# Mutating a minibinder against a Ruminococcus cell surface protein

The site on this Ruminococcus cell surface protein is built from loops in which acidic and basic side chains lie among aromatic and aliphatic ones. A binder has to cover the nonpolar groups while finding partners for the charges or leaving them open to water. All structures and binding effects described here are computed estimates, and none has been tested by experiment.

Target sequence: MNELQDQRGVLKRYKDEKGVTEIFIPDNVGIIDEGAFCDCTNLVRILVPDTVQVISDTAFSGCENLKCIALPESTIRVGWYAFRGCRSLKDLTIPSTLKEIGKYAFAGCDCLSKVKVTHDDKVYEFNLRGELDNERWQKIRHSLSSIGKDIAS

Starting minibinder, 89 residues: MSLFKTEVTIPANRPSDVRNLPGIEIRRQDGNYVLTVTLASEELAERFARMGAHIDDIEEAIELAKEYIARGERGEYSEAAEVRRENNQ

Modelled complex:
Amino acid sequence: MNELQDQRGVLKRYKDEKGVTEIFIPDNVGIIDEGAFCDCTNLVRILVPDTVQVISDTAFSGCENLKCIALPESTIRVGWYAFRGCRSLKDLTIPSTLKEIGKYAFAGCDCLSKVKVTHDDKVYEFNLRGELDNERWQKIRHSLSSIGKDIAS
Amino acid sequence: MSLFKTEVTIPANRPSDVRNLPGIEIRRQDGNYVLTVTLASEELAERFARMGAHIDDIEEAIELAKEYIARGERGEYSEAAEVRRENNQ
Repeated sequence: MNELQDQRGVLKRYKDEKGVTEIFIPDNVGIIDEGAFCDCTNLVRILVPDTVQVISDTAFSGCENLKCIALPESTIRVGWYAFRGCRSLKDLTIPSTLKEIGKYAFAGCDCLSKVKVTHDDKVYEFNLRGELDNERWQKIRHSLSSIGKDIAS
Repeated sequence: MSLFKTEVTIPANRPSDVRNLPGIEIRRQDGNYVLTVTLASEELAERFARMGAHIDDIEEAIELAKEYIARGERGEYSEAAEVRRENNQ
């Protein structure tokens, strides 16, 4: 019963319900587990609390009507296939502290042409010319890491 | 150290030249591929099985299976343990 009291909770599976298009993930959740929202086609908006550190493999795979999601500053990892097939997703916000994006995490996100990145309490936009993958993500992070270190001015 | 097997079934939607690999046994059955993956922990096996139900391409399933085998070799069995290690770095 109590083995997770010193750890943030794990959300293992959400049951998709007709007519429920927006949900709030409870603020005791630290890990959104594998497949937790897989194929939840009724969901349009998911509010992620600032306790979530991991979006696990396939967690939102097949959320075909998900239009927006913002990952909090606590999120350090997005797993393989995490948002695969989120074909309606166009408003994505990611913290610059996100360490890696898993393979195929945004495959099939056909509406995702830009990403908002929160960095040092500011929001930056980057146009995407193809799938947002870990290689592109590390380039974005690198470009942001130099902004606050401009000693030539 | 105990080993844990799990099976996932992947549609055979396109031709693929797939072969058994260490820890990954593949057979064809009723228009599907059936993968039996041998993993280092029950938790890794359960995590792989949950994902495998939603993968519809055999080569992607094999790639994911290889990653889960590699996680086992690295001792990375659970997300909670992995998060604790990363927070200590």

Each step mutates the binder, beginning from the best design so far, and is judged against that design.

## Helices 1 and 2 and the loop between them

Step 1 combines M51A, E60M and R84E. In helix 1, M51 lies against target E34, D57 and T58. In helix 2, E60 hydrogen-bonds to target Y81 and forms a salt bridge with target R84. The binder's own R84, in helix 3, has no lasting contact.

Predicted binding is much stronger, and all three mutations are carried forward. A51 still touches target E34, while M60 lies along target Y81 and R84, with a backbone hydrogen bond to the tyrosine. Less crowding at position 51 and better nonpolar contact at 60 may both contribute, but the step does not separate the mutations.

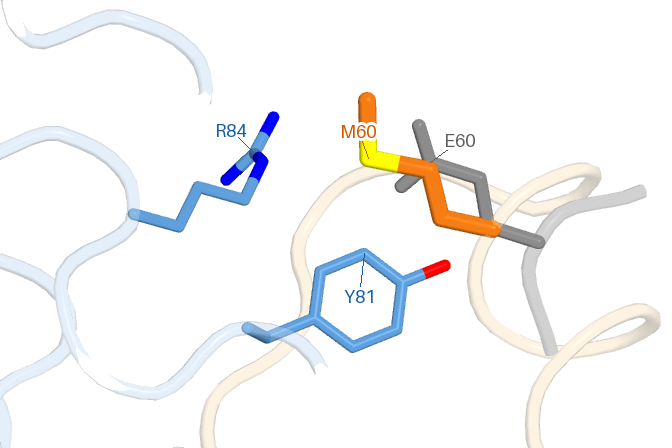
E60M beside target Y81 and R84, with the old side chain in gray, the new one in orange and target residues in blue. Dashes in these pictures mark polar contacts in a single prediction; only those that persist from model to model count as bonds in the text.

Step 2 makes E63G, L64V and E67S in helix 2. E63 pairs with target K103, L64 rests on target W80 and Y81, and E67 also lies against that tryptophan. The variant is a much poorer predicted binder. V64 reaches target W80 but not Y81, G63 loses the salt bridge, and S67 has no stable partner. Shortening all three side chains probably leaves the aromatic patch poorly covered.

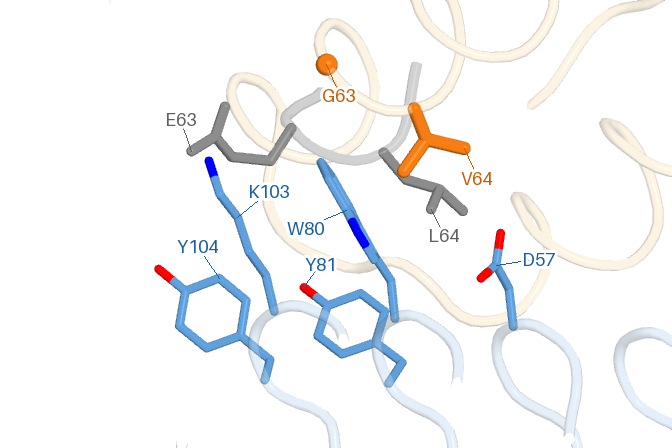
L64V and E63G with target D57, W80, Y81, K103 and Y104.

Step 3 introduces R47M, H54F and E63K. R47 in helix 1 forms a salt bridge with target E34, H54 in the loop touches target C38, and E63 pairs with target K103. Together the mutations are predicted to weaken binding greatly. F54 spreads over target G35, C38 and T58, but both salt bridges disappear, as does one between binder E79 and target R77. The lost charge pairs plausibly outweigh the wider contact.

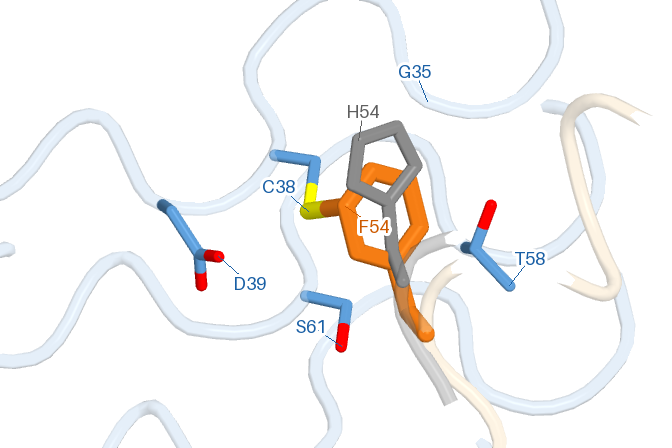
H54F with target G35, C38, D39, T58 and S61.

## Helix 3 and the other contact helices

Step 4 tests A51R, M60L and E86W. A51 sits against target E34, and M60 against target Y81 and R84. In helix 3, E86 touches target I76 and pairs with target K99, close to the target's acidic E100. The combination is predicted to be very harmful. The binder can no longer be placed reliably on the target, so its contacts offer no explanation, though the bulk of R51 is one possible cause.

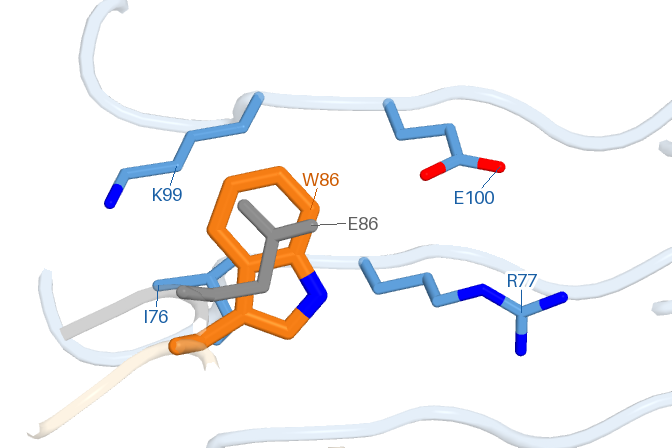
E86W with target I76, R77, K99 and E100.

Step 5 brings together R50E, E79D and E86R. R50 in helix 1 bridges target D33 and E34, E79 in helix 3 touches target I31 and pairs with target R77, and E86 pairs with target K99.

Predicted binding is weaker. D79 keeps its salt bridge and adds a hydrogen bond to target S56, but both charge reversals break their ion pairs, and binder E82 loses its bridge to target R77. These losses appear to exceed the gains, which include a pairing of binder E84 with target R8.

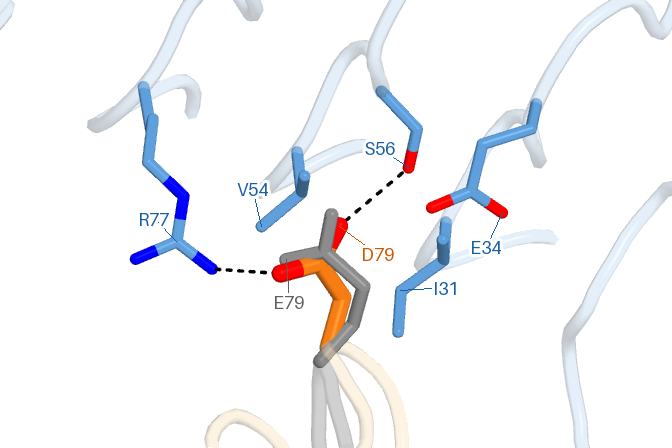
E79D with target I31, E34, V54, S56 and R77.

Step 6 makes R47Y, A51L and E82Q. R47 and A51 both meet target E34, while E82 in helix 3 pairs with target R77. The set is predicted to diminish binding sharply, and no dependable arrangement of the complex emerges. Removing the charges or enlarging position 51 could be responsible, but there are no reliable contacts to check.

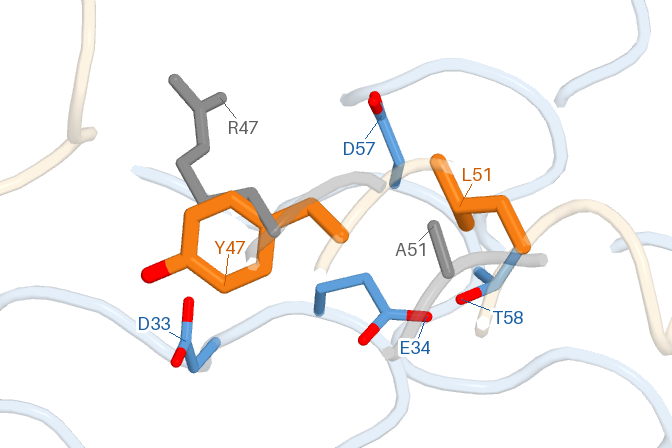
A51L and R47Y with target D33, E34, D57 and T58.

Step 7 pairs L21Q with N87R. L21 lies in a loop with no consistent target contact, and N87 in helix 3 only grazes target Q53, I76 and K99. The pair is predicted to be harmless, but brings no gain and is not kept. Q21 remains unengaged and R87 brushes target Q53 and I76, suggesting that neither position contributes much here.

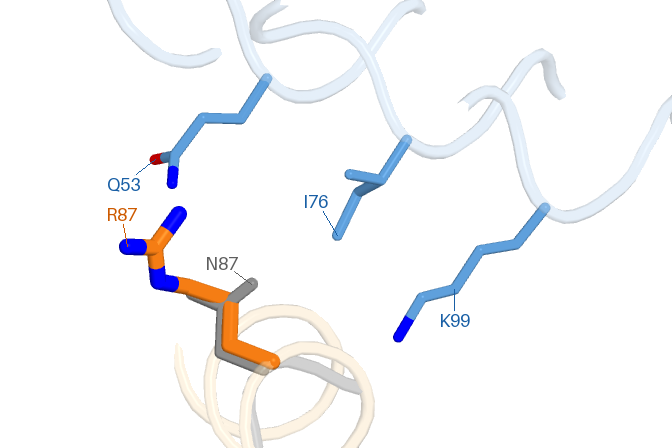
N87R with target Q53, I76 and K99.

Step 8 applies R47H and E63W to the residues that form salt bridges with target E34 and K103, respectively. The result is a far poorer predicted binder. H47 hydrogen-bonds to target E34, and W63 only skims target W80, Y81 and Y104. A hydrogen bond and a loosely placed ring seem inadequate substitutes for the ion pairs, although each mutation's share is unknown.

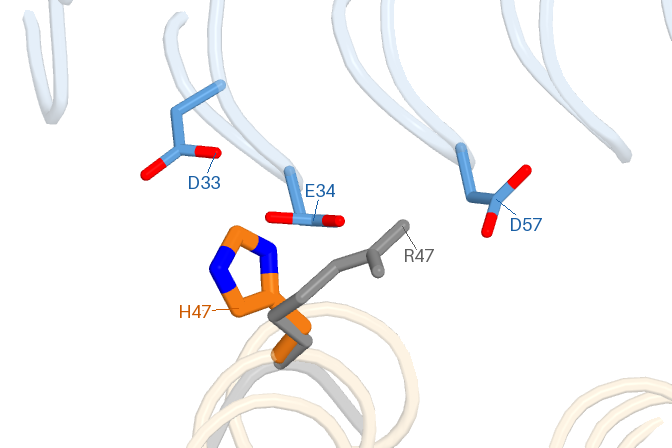
R47H with target D33, E34 and D57.

## The charged surface facing helix 3

Step 9 is the single mutation E79R. E79 touches target I31 and pairs with target R77, but also sits near the like charge of target E34. Predicted binding is essentially unchanged, and the glutamate stays. R79 keeps the contact with target I31 and now bridges target D33 and E34. With both signs of charge within reach, one pairing apparently substitutes for another.

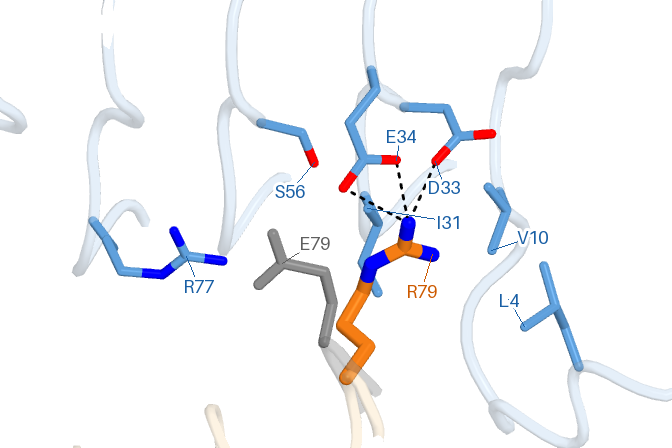
E79R with target L4, V10, I31, D33, E34, S56 and R77.

Step 10 tests E86L alone. E86 touches target I76 and makes a salt bridge and a backbone hydrogen bond with target K99, while lying near target E100.

The mutation is predicted to strengthen binding and joins the best design so far. L86 keeps the backbone bond and nestles among target I76, R77, K99 and E100. Binder R85 now pairs with target E100, though it is also near target R77, which loses its bridge to binder E79. Leucine probably suits this spot because it removes a repulsion and lies against the hydrocarbon stems of the charged side chains.

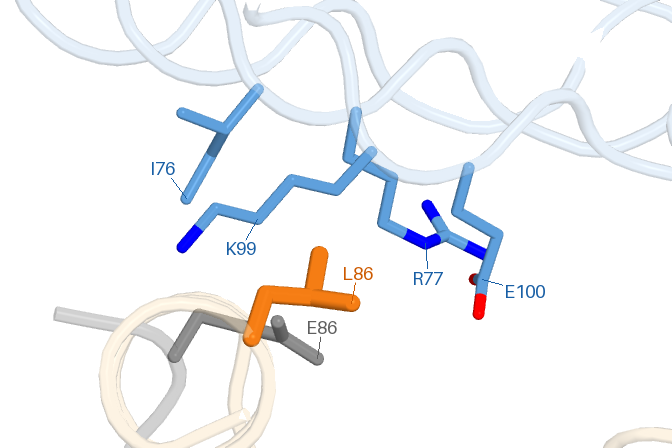
E86L with target I76, R77, K99 and E100.

Step 11 combines I55L and E79S. I55 in the loop makes only glancing contact with target T58. E79 touches target I31 and, now without its salt bridge, sits near target D33 and E34.

This is a better predicted binder, and both mutations are retained. L55 still only grazes target T58, while S79 lightly touches target I31, E34 and S56. Taking an unpaired negative charge away from an acidic patch is a plausible reason, although neither mutation is tested alone.

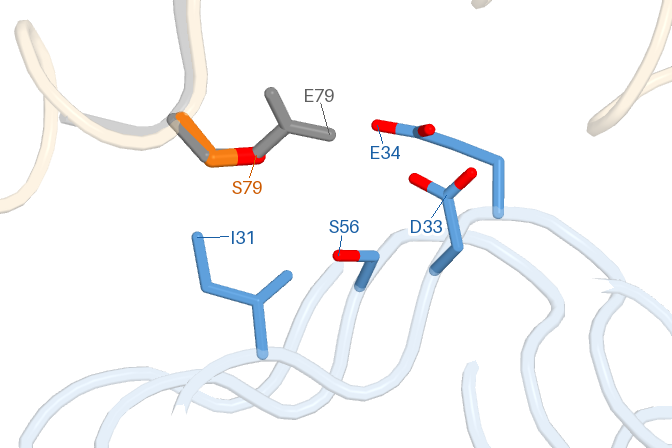
E79S with target I31, D33, E34 and S56.

## Around target E34 and D57

Step 12 makes A51F. The alanine lies against target E34 and at this stage has a backbone hydrogen bond to target T58. Predicted binding is far weaker. F51 contacts target E34, D57 and T58, as the original methionine does, and the backbone bond is gone. A large side chain here probably keeps helix 1 from seating closely, even though it touches more of the target.

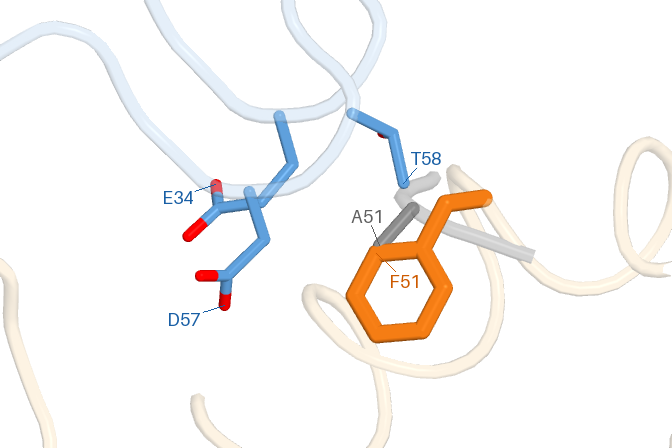
A51F with target E34, D57 and T58.

Step 13 introduces D56L and E67R. D56 in the loop pairs with target R84, and E67 rests on target W80. The pair is predicted to be strongly harmful. L56 trades the salt bridge for contact with target Y81, and R67 pairs with target D57 but approaches the positive target R77. The binder shifts, with its R50 losing target E34 and its R71 gaining it. The new ion pairs seem to come at the expense of a better overall fit.

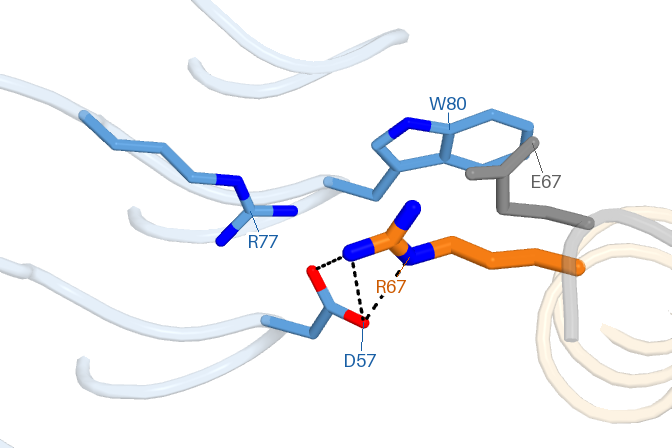
E67R with target D57, R77 and W80.

Step 14 isolates R47F, replacing the arginine that lies against target E34 and forms a salt bridge with it. This is predicted to diminish binding greatly. F47 still touches the glutamate but cannot complement its charge. The salt bridge therefore appears to matter much more than the arginine's unfavorable closeness to target R77, in keeping with the variants carrying methionine, tyrosine or histidine here.

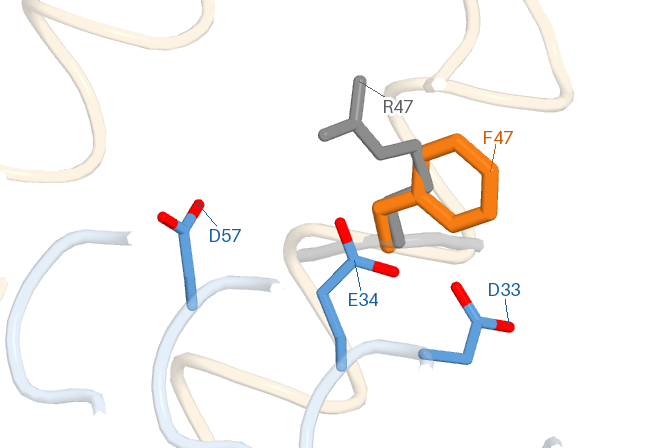
R47F with target D33, E34 and D57.

Step 15 tests H54N, R71N and R85F. H54 touches target C38, R71 in helix 2 pairs with target D57, and R85 pairs with target E100. The variant is a much poorer predicted binder. N54 still meets target C38, but N71 and F85 disengage, and binder A51 and M60 lose their backbone hydrogen bonds to the target. The missing salt bridges are a likely cause, though no single mutation can be blamed.

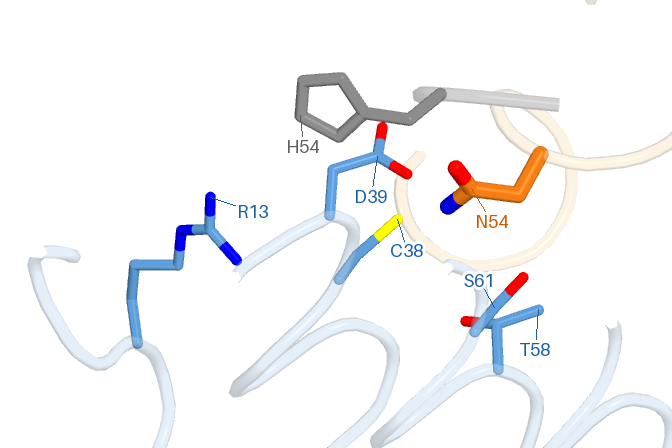
H54N with target R13, C38, D39, T58 and S61.

## The aromatic patch at target W80 and Y81

Step 16 changes helix 2 with L64M, E67I and R71W. L64 covers target W80 and Y81, E67 touches target W80, and R71 pairs with target D57. These mutations are predicted to weaken binding severely. M64 and I67 both reach the tryptophan, but M64 misses target Y81 and W71 only brushes target E34 and R77. The binder shifts and loses the backbone bonds at its A51 and M60, suggesting that added hydrophobicity cannot replace the specific contacts given up.

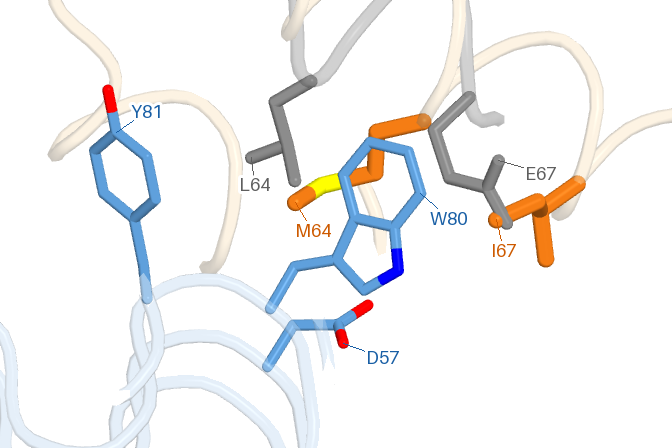
L64M and E67I with target D57, W80 and Y81.

Step 17 is M60Y. The methionine lies along target Y81 and R84, with a backbone hydrogen bond to the former. Predicted binding is about the same, so methionine remains. Y60 reproduces these contacts, which suggests that either a flexible nonpolar chain or an aromatic ring can cover this surface.

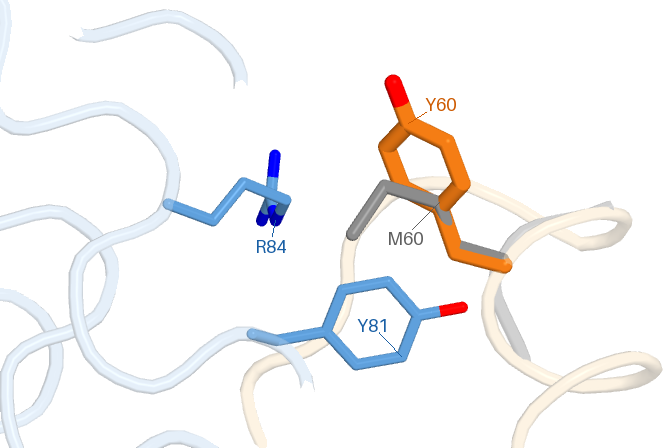
M60Y with target Y81 and R84.

Step 18 makes L64G, removing the side chain that rests on target W80 and Y81. The mutation is predicted to be harmful. G64 retains only a faint contact with target W80. Lost nonpolar contact is the likely reason, and glycine may also make helix 2 less stable.

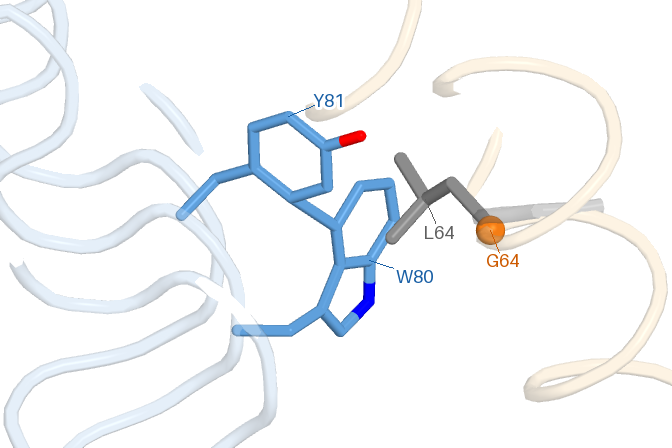
L64G with target W80 and Y81.

## The interface as a whole

The best design overall comes from step 11. It carries M51A, I55L, E60M, E79S, R84E and E86L, and its predicted binding is much stronger than that of the start, with a confidently modeled interface.

Final sequence: MSLFKTEVTIPANRPSDVRNLPGIEIRRQDGNYVLTVTLASEELAERFARAGAHLDDIEMAIELAKEYIARGERGEYSSAAEVERLNNQ

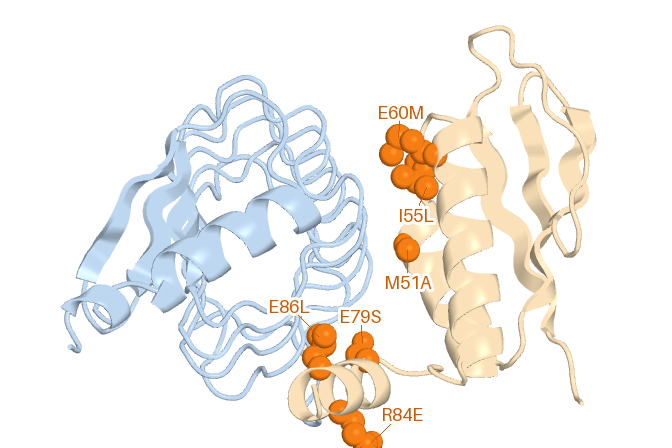
The whole final complex, with the target in pale blue, the binder in pale orange and the side chains that differ from the start as orange spheres.

In helix 1, the predictions favor arginine at binder position 47 to pair with target E34, and a small residue, alanine, at 51. In helix 2 they favor leucine at 64 over target W80 and Y81, with methionine or tyrosine at 60. In helix 3 they prefer leucine to glutamate at 86. Each of these preferences has support from a single mutation.

Evidence from combined mutations is less direct. It favors serine at binder position 79 and keeping the salt bridges from binder R50 to target D33 and E34, binder D56 to target R84, binder R71 to target D57, binder E82 to target R77 and binder R85 to target E100. Every variant that replaces binder E63 is also a much poorer predicted binder, though always with other mutations present.

The predictions disfavor bulk at position 51, stripping the side chain from 64, and exchanging the paired charges that face target E34, D57 and R84 for hydrophobic groups.